# Mutating an antibody Fv against an Alistipes MarR family transcriptional regulator

Target sequence: MILKPLHIRFLAAMQNIVEDKKARRVVPSAALSMELVHFLKLSRAEVERIGAELATAGEISTGDTINQKYYKPSNE

Starting Fv, with each chain numbered sequentially: VH: EVKLEESGGGLVQPGGSMKLSCVASGITFRRYIWSWVRQSPEKGLEWVAEIQGSSKVIATHYAASVKGRFTISRDDSKSSVYLQMNNLRPEDTGIYYCTTIVDPMREKSYWGQGTSLTVSS VL: DIVLTQSPASLAVSLGQRATISCRASESVKRDDFNFLNWFQQRPGQPPKLLIYAASNLASGVPARFSGSGSGTDFSLNIHPMEEDDTAMYFCQQEHNGKYTFGGGTKLEIK

Predicted complex (target, then binder):
């Protein structure tokens, strides 16, 4: 897919969060919707919309927790 | 102890170029969003540029006043962030700070002491 | 870009009294239940220091005599009791779509 500026910001924020969790040995090392809300200063609905677009395009993996979605690099 | 040290400022004529550097120590450099913020008596605090992400994905943003003239970059192996400034104008004069502004994950903000840039004929 | 307008530009407050600084945003900085508006202190000759993040949360190491309030477009920083070390410039700050703006600043002095 052709990545728009907001897709690139999402991916960069996700990578920052994932790298931080890996360095602290937090498992699973995935970015949560609310963490991305605070990084991007967007509503949860907007964060989850962008995440879904990227996941559908195969750029990331996404899934659910009890309370929110998570996002991580593909094949992790 | 966290330390941010800017360098590269000085006196330059309008139309000239300058490169600022910032070296971070005591911090895990790649975890942060890095920004340059400048300060002058006329304009106060003015955000200039940010760089976010890691070696795989990098996002950059610029203030409208500097877009096309300034380039922010990073070197994670040197824990350094840079600002290449071209076609400098008198209104670019000020103290330039290297900063994280606000870390949304850690409730902290780190700033250097600043480096002075004067653009004057 | 979101414009932040601070008032007053200058304020003198007696030791031990309350100082109140206002910041108005040209557009709402509220996203869901969060207000993405921060406050910084800058003492003479020093870089800015974070005081308050997300409108009302104290940054690490900041004394409880600092507090922030407000929502949407209207925000306040309160200092009570005023101490000599609080003589400084104070700036509000926001970020939207990866772009940051600061208020024009408020100079706070002991009366």
């Amino acid at each position: 897919m052709i990545l728009k500026p907001l897709h690139i910001r999402f991916l960069a924020a996700m990578q920052n969060i994932v790298e931080d969790k890996k360095a602290r040995r937090v498992v699973p090392s995935a970015a949560l919707s609310m963490e991305l809300v605070h990084f991007l200063k967007l509503s949860r609905a907007e964060v989850e919309r962008i995440g879904a677009e990227l996941a559908t395009a195969g750029e990331i993996s996404t899934g659910d927790t009890i309370n929110q979605k998570y996002y991580k690099p593909s094949n992790e | 102890e966290v330390k941010l040290e800017e360098s590269g400022g000085g006196l330059v004529q309008p139309g000239g170029s300058m490169k600022l550097s910032c070296v971070a120590s005591g911090i895990t450099f790649r975890r942060y969003i890095w920004s340059w913020v400048r300060q002058s008596p006329e304009k106060g605090l003015e955000w200039v540029a940010e760089i976010q992400g890691s070696s795989k994905v990098i996002a950059t943003h610029y203030a409208a006043s500097v877009k096309g003239r300034f380039t922010i970059s990073r070197d994670d192996s040197k824990s350094s962030v840079y600002l290449q400034m071209n076609n400098l104008r008198p209104e670019d004069t000020g103290i330039y700070y290297c900063t994280t502004i606000v870390d949304p994950m850690r409730e902290k903000s780190y700033w250097g002491q600043g480096t002075s840039l004067t653009v004057s004929s | 870009d979101i414009v932040l307008t601070q008032s007053p530009a200058s304020l003198a407050v007696s030791l031990g009294q309350r100082a109140t600084i206002s910041c108005r945003a040209s557009e709402s900085v509220k996203r869901d239940d969060f207000n993405f508006l921060n406050w910084f202190q800058q003492r003479p000759g020093q870089p800015p220091k974070l005081l308050i993040y997300a409108a009302s949360n104290l940054a690490s190491g900041v004394p409880a005599r600092f507090s922030g309030s407000g929502s949407g477009t209207d925000f306040s920083l309160n200092i009570h009791p005023m101490e000599e070390d609080d003589t400084a410039m104070y700036f509000c700050q926001q970020e939207h779509n990866g772009k940051y703006t600061f208020g024009g600043g408020t100079k706070l002095e002991i009366k």

All structures and binding effects described here are predicted by computation, not measured.

## R to S at position H:31

In the first heavy-chain loop, H:R31 packs against the target's D20 and forms a salt bridge with it (H: and L: mark the antibody's chains; target residues have no prefix). What happens when serine takes its place?

Result: The mutation is predicted to stabilize the complex and is carried forward. H:S31 still touches D20, without the salt bridge, while H:T28 gains contact with A23, H:R30 with E19 and H:M105 with I17. A smaller side chain may let the loop settle closer to the target helix.

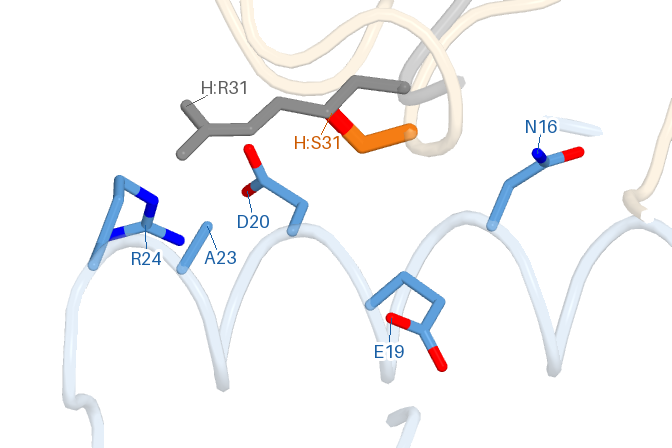
R to S at H:31 near E19, D20 and A23, with the old side chain gray, the new one orange and target residues blue. Each close-up shows one of several predicted models, with close polar atoms joined by dashes; only those that persist from model to model count as bonds in the text.

## K to R at position H:56 and R to S at position L:31

H:K56, in the second heavy-chain loop, grazes Q15, and L:R31, in the first light-chain loop, rests on L42. How does this pair of mutations fare?

Result: The variant scores below the best design so far. H:R56 remains peripheral, L:S31 touches S43 instead of L42, and the newly won contacts with A23, E19 and I17 disappear. Either mutation could be responsible.

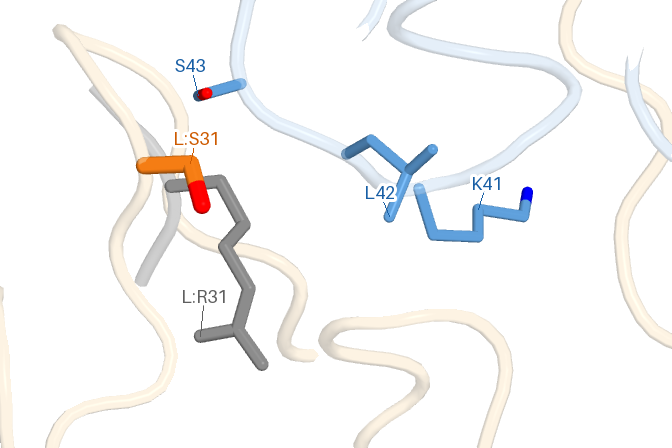
R to S at L:31 beside K41, L42 and S43.

## N to Q at position L:97

L:N97, in the third light-chain loop, only brushes R9. Is a longer amide useful here?

Result: Predicted affinity decreases sharply. L:Q97 makes a backbone-to-backbone hydrogen bond with K41, but packing on A13, V37 and L42 is lost elsewhere. The added length may shift the whole binder.

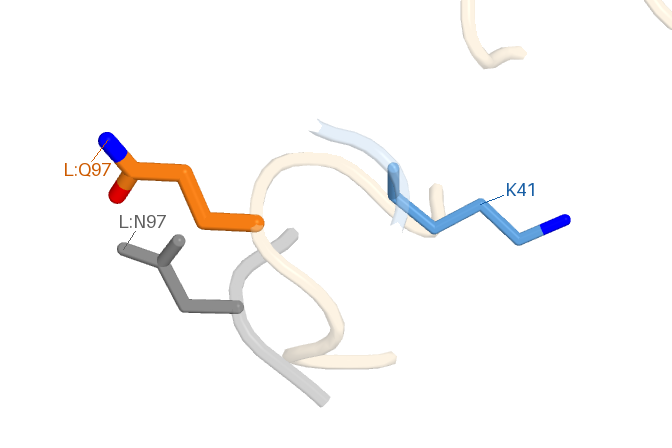
N to Q at L:97 near K41, with the old binder overlaid on the new pose.

## N to F at position L:97

What if the same lightly engaged asparagine becomes an aromatic ring?

Result: The modelled interface deteriorates greatly. L:F97 hardly reaches K41, L:E95 loses its salt bridge with R9, and packing on A13 and H38 is reduced. Together with glutamine, this suggests little room for larger residues.

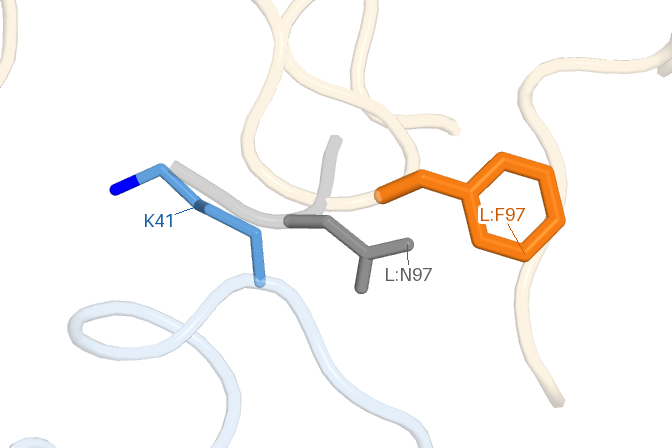
N to F at L:97 near K41, with the old binder overlaid on the new pose.

## V to I at position H:57

H:V57, in the second heavy-chain loop, sits on the nonpolar L11 and A12. What does an extra carbon do?

Result: It is predicted to diminish binding. H:I57 keeps that packing and adds a backbone hydrogen bond to Q15, but H:T28 leaves A23 and L:F36 leaves V37. The local gain may come at the expense of the fit elsewhere.

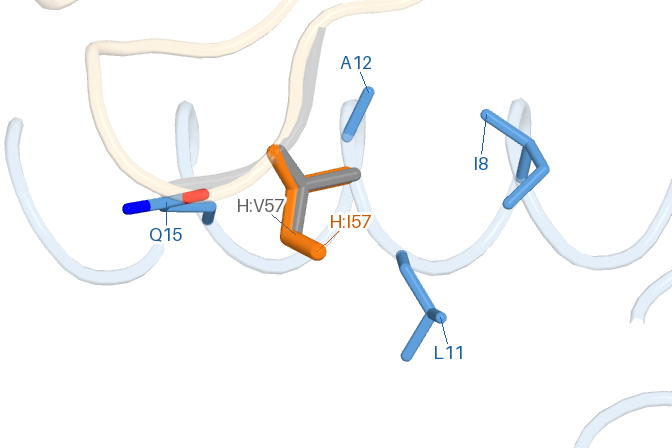
V to I at H:57 among I8, L11, A12 and Q15.

## T to S at position H:28 and G to V at position H:53

H:T28 packs on A23, and the backbone of H:G53 hydrogen-bonds to N16. What follows from shrinking one and enlarging the other?

Result: The pair is predicted to destabilize the complex. Neither new residue holds a steady target contact, and H:R30 also loses its bond to N16, although H:K56 gains a salt bridge with E59. Valine may crowd the helix, but its effect cannot be separated from serine's.

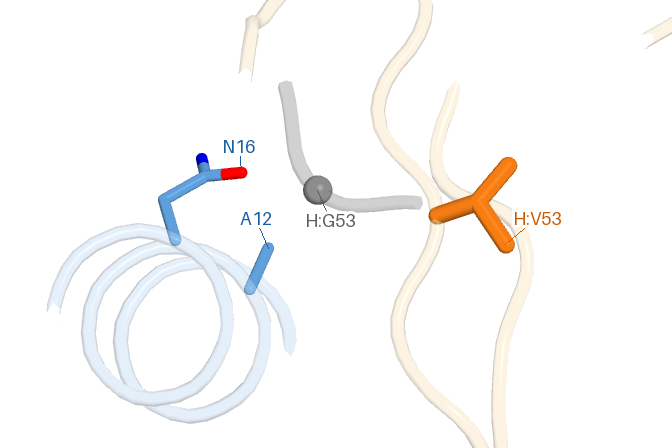
G to V at H:53 beside A12 and N16.

## T to I at position H:28 and F to Y at position L:34

H:T28 touches A23, while L:F34 lies across M34, V37 and H38. How do a greasier residue and a more polar ring compare?

Result: The variant scores below the best design so far. H:I28 stays on A23, but L:Y34 retains only H38. New hydrogen bonds to D20 and E19 accompany lost packing on E19, F39 and I17. The hydroxyl may suit the largely nonpolar patch poorly, though neither mutation is tested alone.

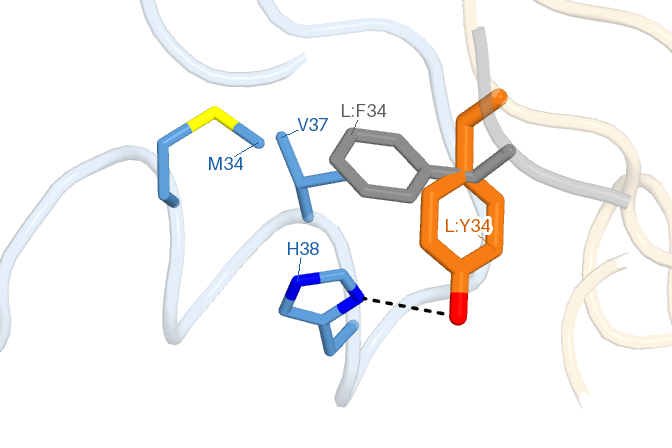
F to Y at L:34 against M34, V37 and H38.

## I to V at position H:33 and G to R at position H:53

H:I33 packs on F39, and H:G53 bonds to N16. What is the effect of trimming the isoleucine while replacing glycine with arginine?

Result: The modelled interface deteriorates severely, with no reliable binding arrangement. As with valine, a side chain at H:53 may obstruct the helix, but weaker packing on F39 could also contribute.

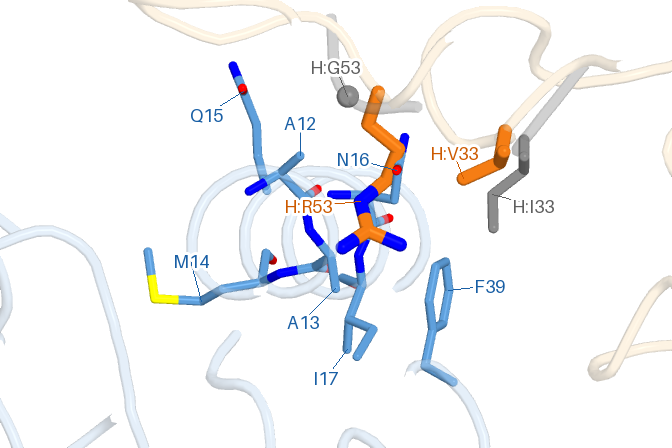
G to R at H:53 and I to V at H:33, overlaid on the earlier pose near A12, N16 and F39.

## V to E at position H:57 and R to W at position L:31

H:V57 covers L11 and A12, and L:R31 leans on L42. How does the interface respond to an acid and a large ring?

Result: Predicted affinity decreases steeply, and the binder's placement becomes uncertain. A charge against nonpolar residues is a plausible cost, as is tryptophan's bulk.

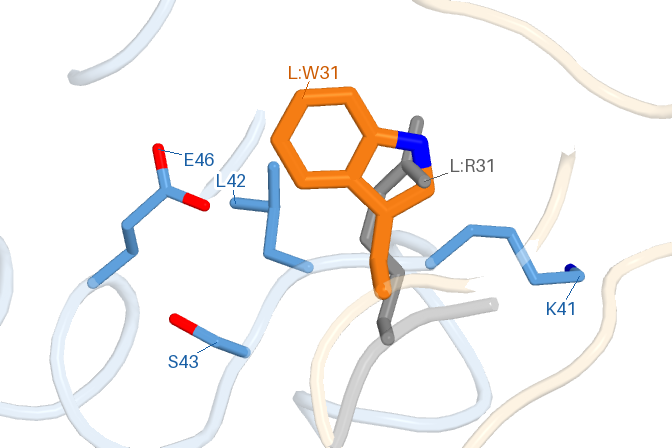
R to W at L:31, overlaid on the earlier pose near K41, L42, S43 and E46.

## F to L at position L:36

L:F36 packs against V37, H38 and K41. Can leucine do the same job?

Result: The variant scores far below the best design so far and has no dependable pose. Nonpolar character alone seems insufficient; the broad, flat ring probably matters.

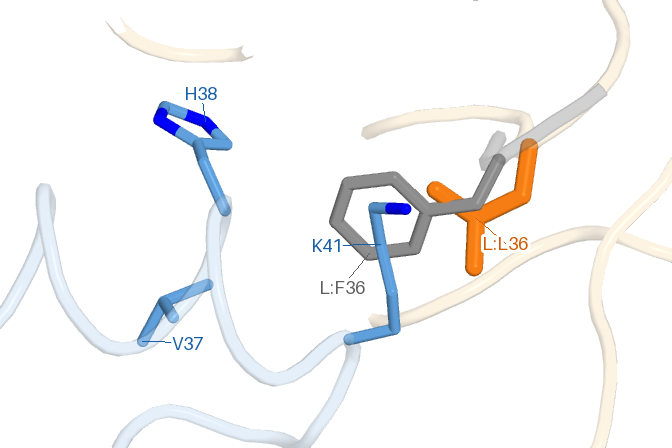
F to L at L:36 beside V37, H38 and K41.

## R to N at position H:30

H:R30 bonds to N16 through its backbone and packs on E19. What does a short, neutral side chain change?

Result: The mutation is predicted to diminish binding greatly. H:N30 keeps the backbone bond but leaves E19, and contacts with A23, I17 and L42 vanish. Length and positive charge probably help beside the acidic E19.

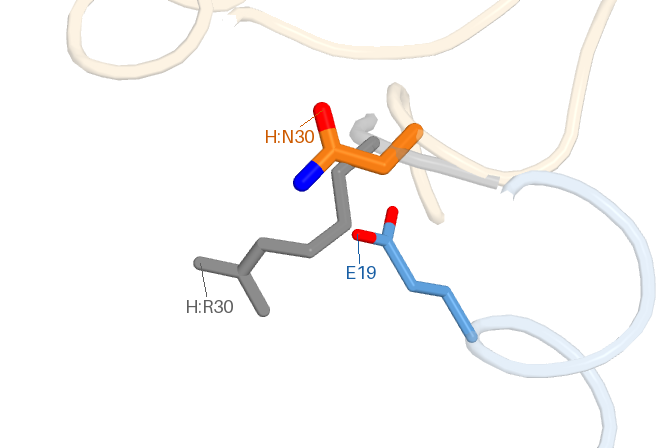
R to N at H:30 near E19.

## E to V at position L:95

L:E95, in the third light-chain loop, forms salt bridges with R9 and K41. What happens with a nonpolar residue here?

Result: The change is predicted to destabilize the complex severely, leaving no trustworthy pose. Valine likely deprives these basic residues of their charge partner.

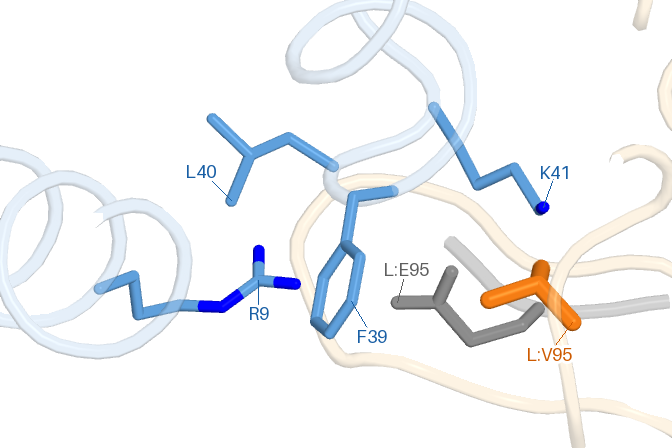
E to V at L:95 among R9, F39, L40 and K41.

## K to Q at position H:56 and P to L at position H:104

H:K56 skims Q15, while H:P104, in the third heavy-chain loop, packs on H38 and F39. How do glutamine and leucine compare?

Result: Predicted affinity decreases greatly, and the model cannot place the binder with confidence. Proline may hold the loop in shape, although the lysine mutation could share the blame.

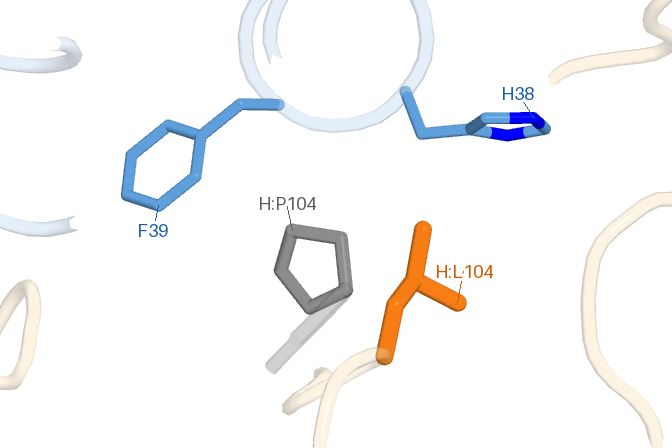
P to L at H:104, overlaid on the earlier pose near H38 and F39.

## R to K at position H:30 and Y to G at position H:32

H:R30 contacts N16 and E19, whereas H:Y32 scarcely touches N16. What comes of swapping one base for another and removing the ring?

Result: The pair is predicted to boost binding and joins H:S31 in the best design so far. H:K30 preserves arginine's contacts, and the H:G32 backbone hydrogen-bonds to N16. H:M105 leaves I17, but H:R106 no longer sits close to the like-charged R24. Glycine may free the backbone while lysine keeps a long, positive side chain by E19; their separate contributions are unknown.

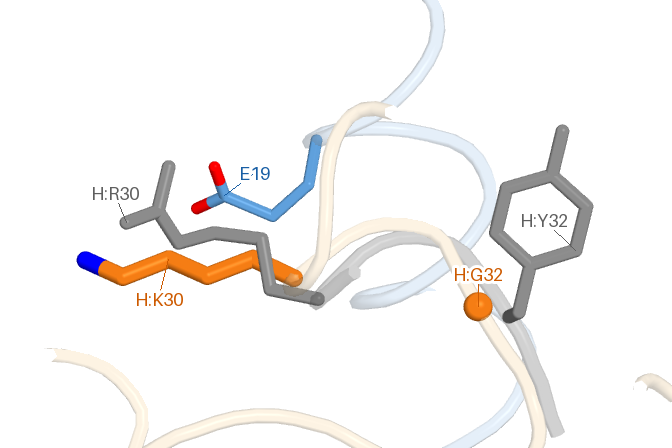
R to K at H:30 and Y to G at H:32 near E19.

## M to E at position H:105 and N to Q at position L:97

H:M105 packs on F39, and L:N97 brushes R9. What do glutamate and glutamine do together?

Result: The modelled interface deteriorates drastically, with no convincing pose. A charge may suit F39 poorly, but L:Q97 was already very costly alone.

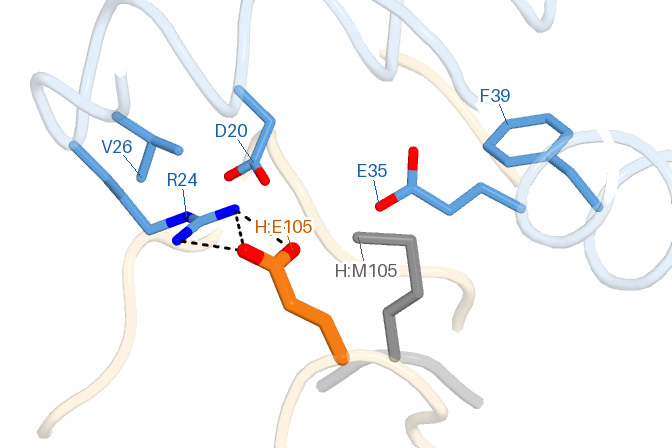
M to E at H:105 near D20, R24, E35 and F39.

## V to I at position H:57 and E to D at position L:95

H:V57 rests on L11 and A12, and L:E95 bridges R9 and K41. How do these chemically similar replacements perform?

Result: The variant scores far below the best design so far. H:I57 keeps its packing, but L:D95 pairs only with K41, and packing elsewhere on E19, A12 and V37 is lost. Aspartate seems too short to reach R9 as well, and isoleucine was already unfavorable.

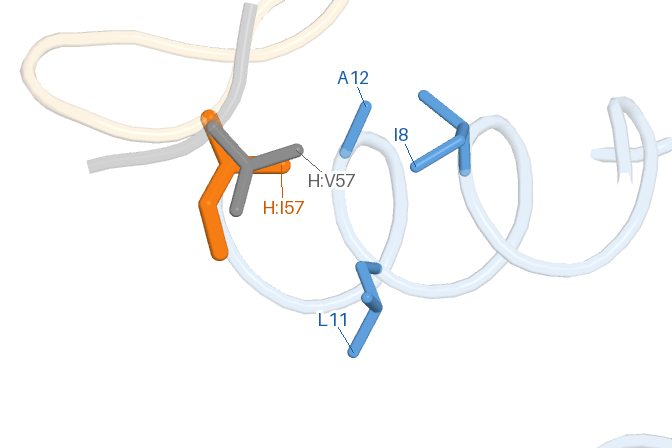
V to I at H:57 beside I8, L11 and A12.

## S to E at position H:55

H:S55, in the second heavy-chain loop, has no lasting contact with the target. Does a charge here matter?

Result: Predicted affinity decreases. H:E55 makes no steady contact either, so the contacts do not explain the loss.

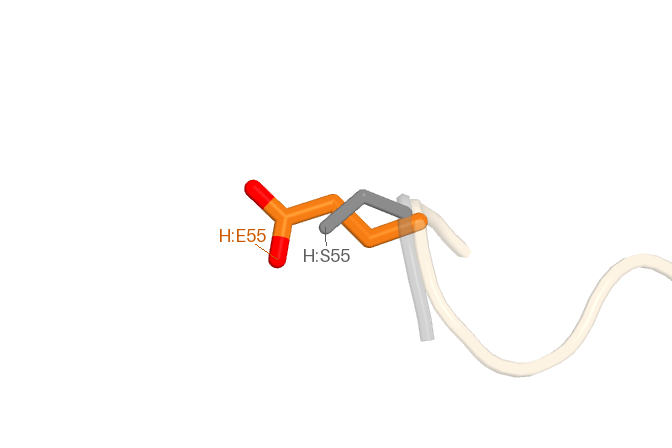
S to E at H:55, with no target residue close enough to draw.

## E to D at position L:95 and N to Q at position L:97

L:E95 pairs with R9 and K41, and L:N97 grazes R9. What happens when the acid shortens and the amide lengthens?

Result: The pair is predicted to destabilize the complex strongly. L:D95 touches K41 but forms no salt bridge, and L:Q97 only skims R9 and L40 through L42. Lost charge pairing is a plausible cause, on top of glutamine's own cost.

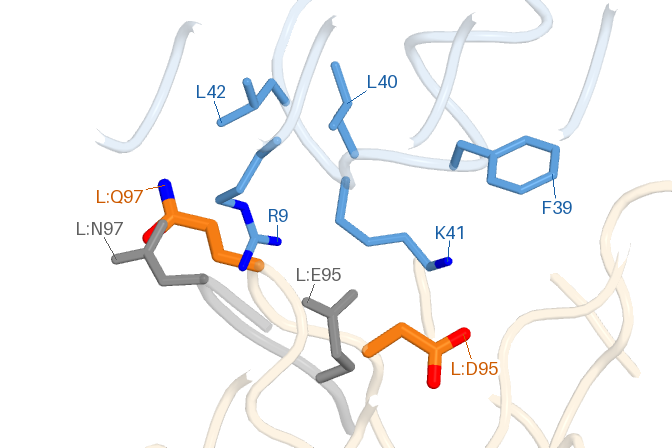
E to D at L:95 and N to Q at L:97 near R9, L40, K41 and L42.

## What this target wants from a binder

The best design overall carries H:K30, H:S31 and H:G32. It scores far above the starting design, and its predicted interface is moderately confident.

Final sequence: VH: EVKLEESGGGLVQPGGSMKLSCVASGITFKSGIWSWVRQSPEKGLEWVAEIQGSSKVIATHYAASVKGRFTISRDDSKSSVYLQMNNLRPEDTGIYYCTTIVDPMREKSYWGQGTSLTVSS VL: DIVLTQSPASLAVSLGQRATISCRASESVKRDDFNFLNWFQQRPGQPPKLLIYAASNLASGVPARFSGSGSGTDFSLNIHPMEEDDTAMYFCQQEHNGKYTFGGGTKLEIK

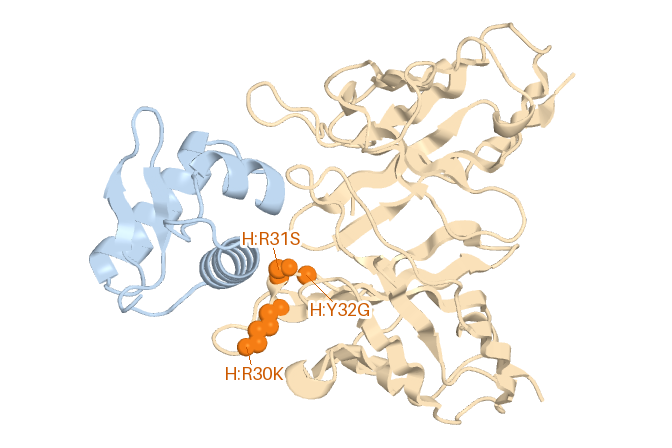
The final complex, with the target pale blue, the binder pale orange and side chains that differ from the start as orange spheres.

Along the helix bearing N16, the predictions favor a long, basic residue at H:30 against E19, followed by small residues at H:31 and H:32. The backbones of H:K30, H:G32 and H:G53 hydrogen-bond to N16, and H:R106 forms a salt bridge with D20.

On the nonpolar surfaces, they favor keeping H:V57 on L11 and A12, H:I33 and H:M105 on F39, and the rings of L:F34 and L:F36 around V37 and H38. Between R9 and K41, they favor the charge and reach of glutamate at L:95.

The predictions argue against larger residues at L:97, isoleucine at H:57, leucine at L:36, asparagine at H:30, glutamate at H:55 and an uncharged or shorter residue at L:95. Replacing H:G53 or H:P104 also looks risky, though that evidence comes only from paired mutations.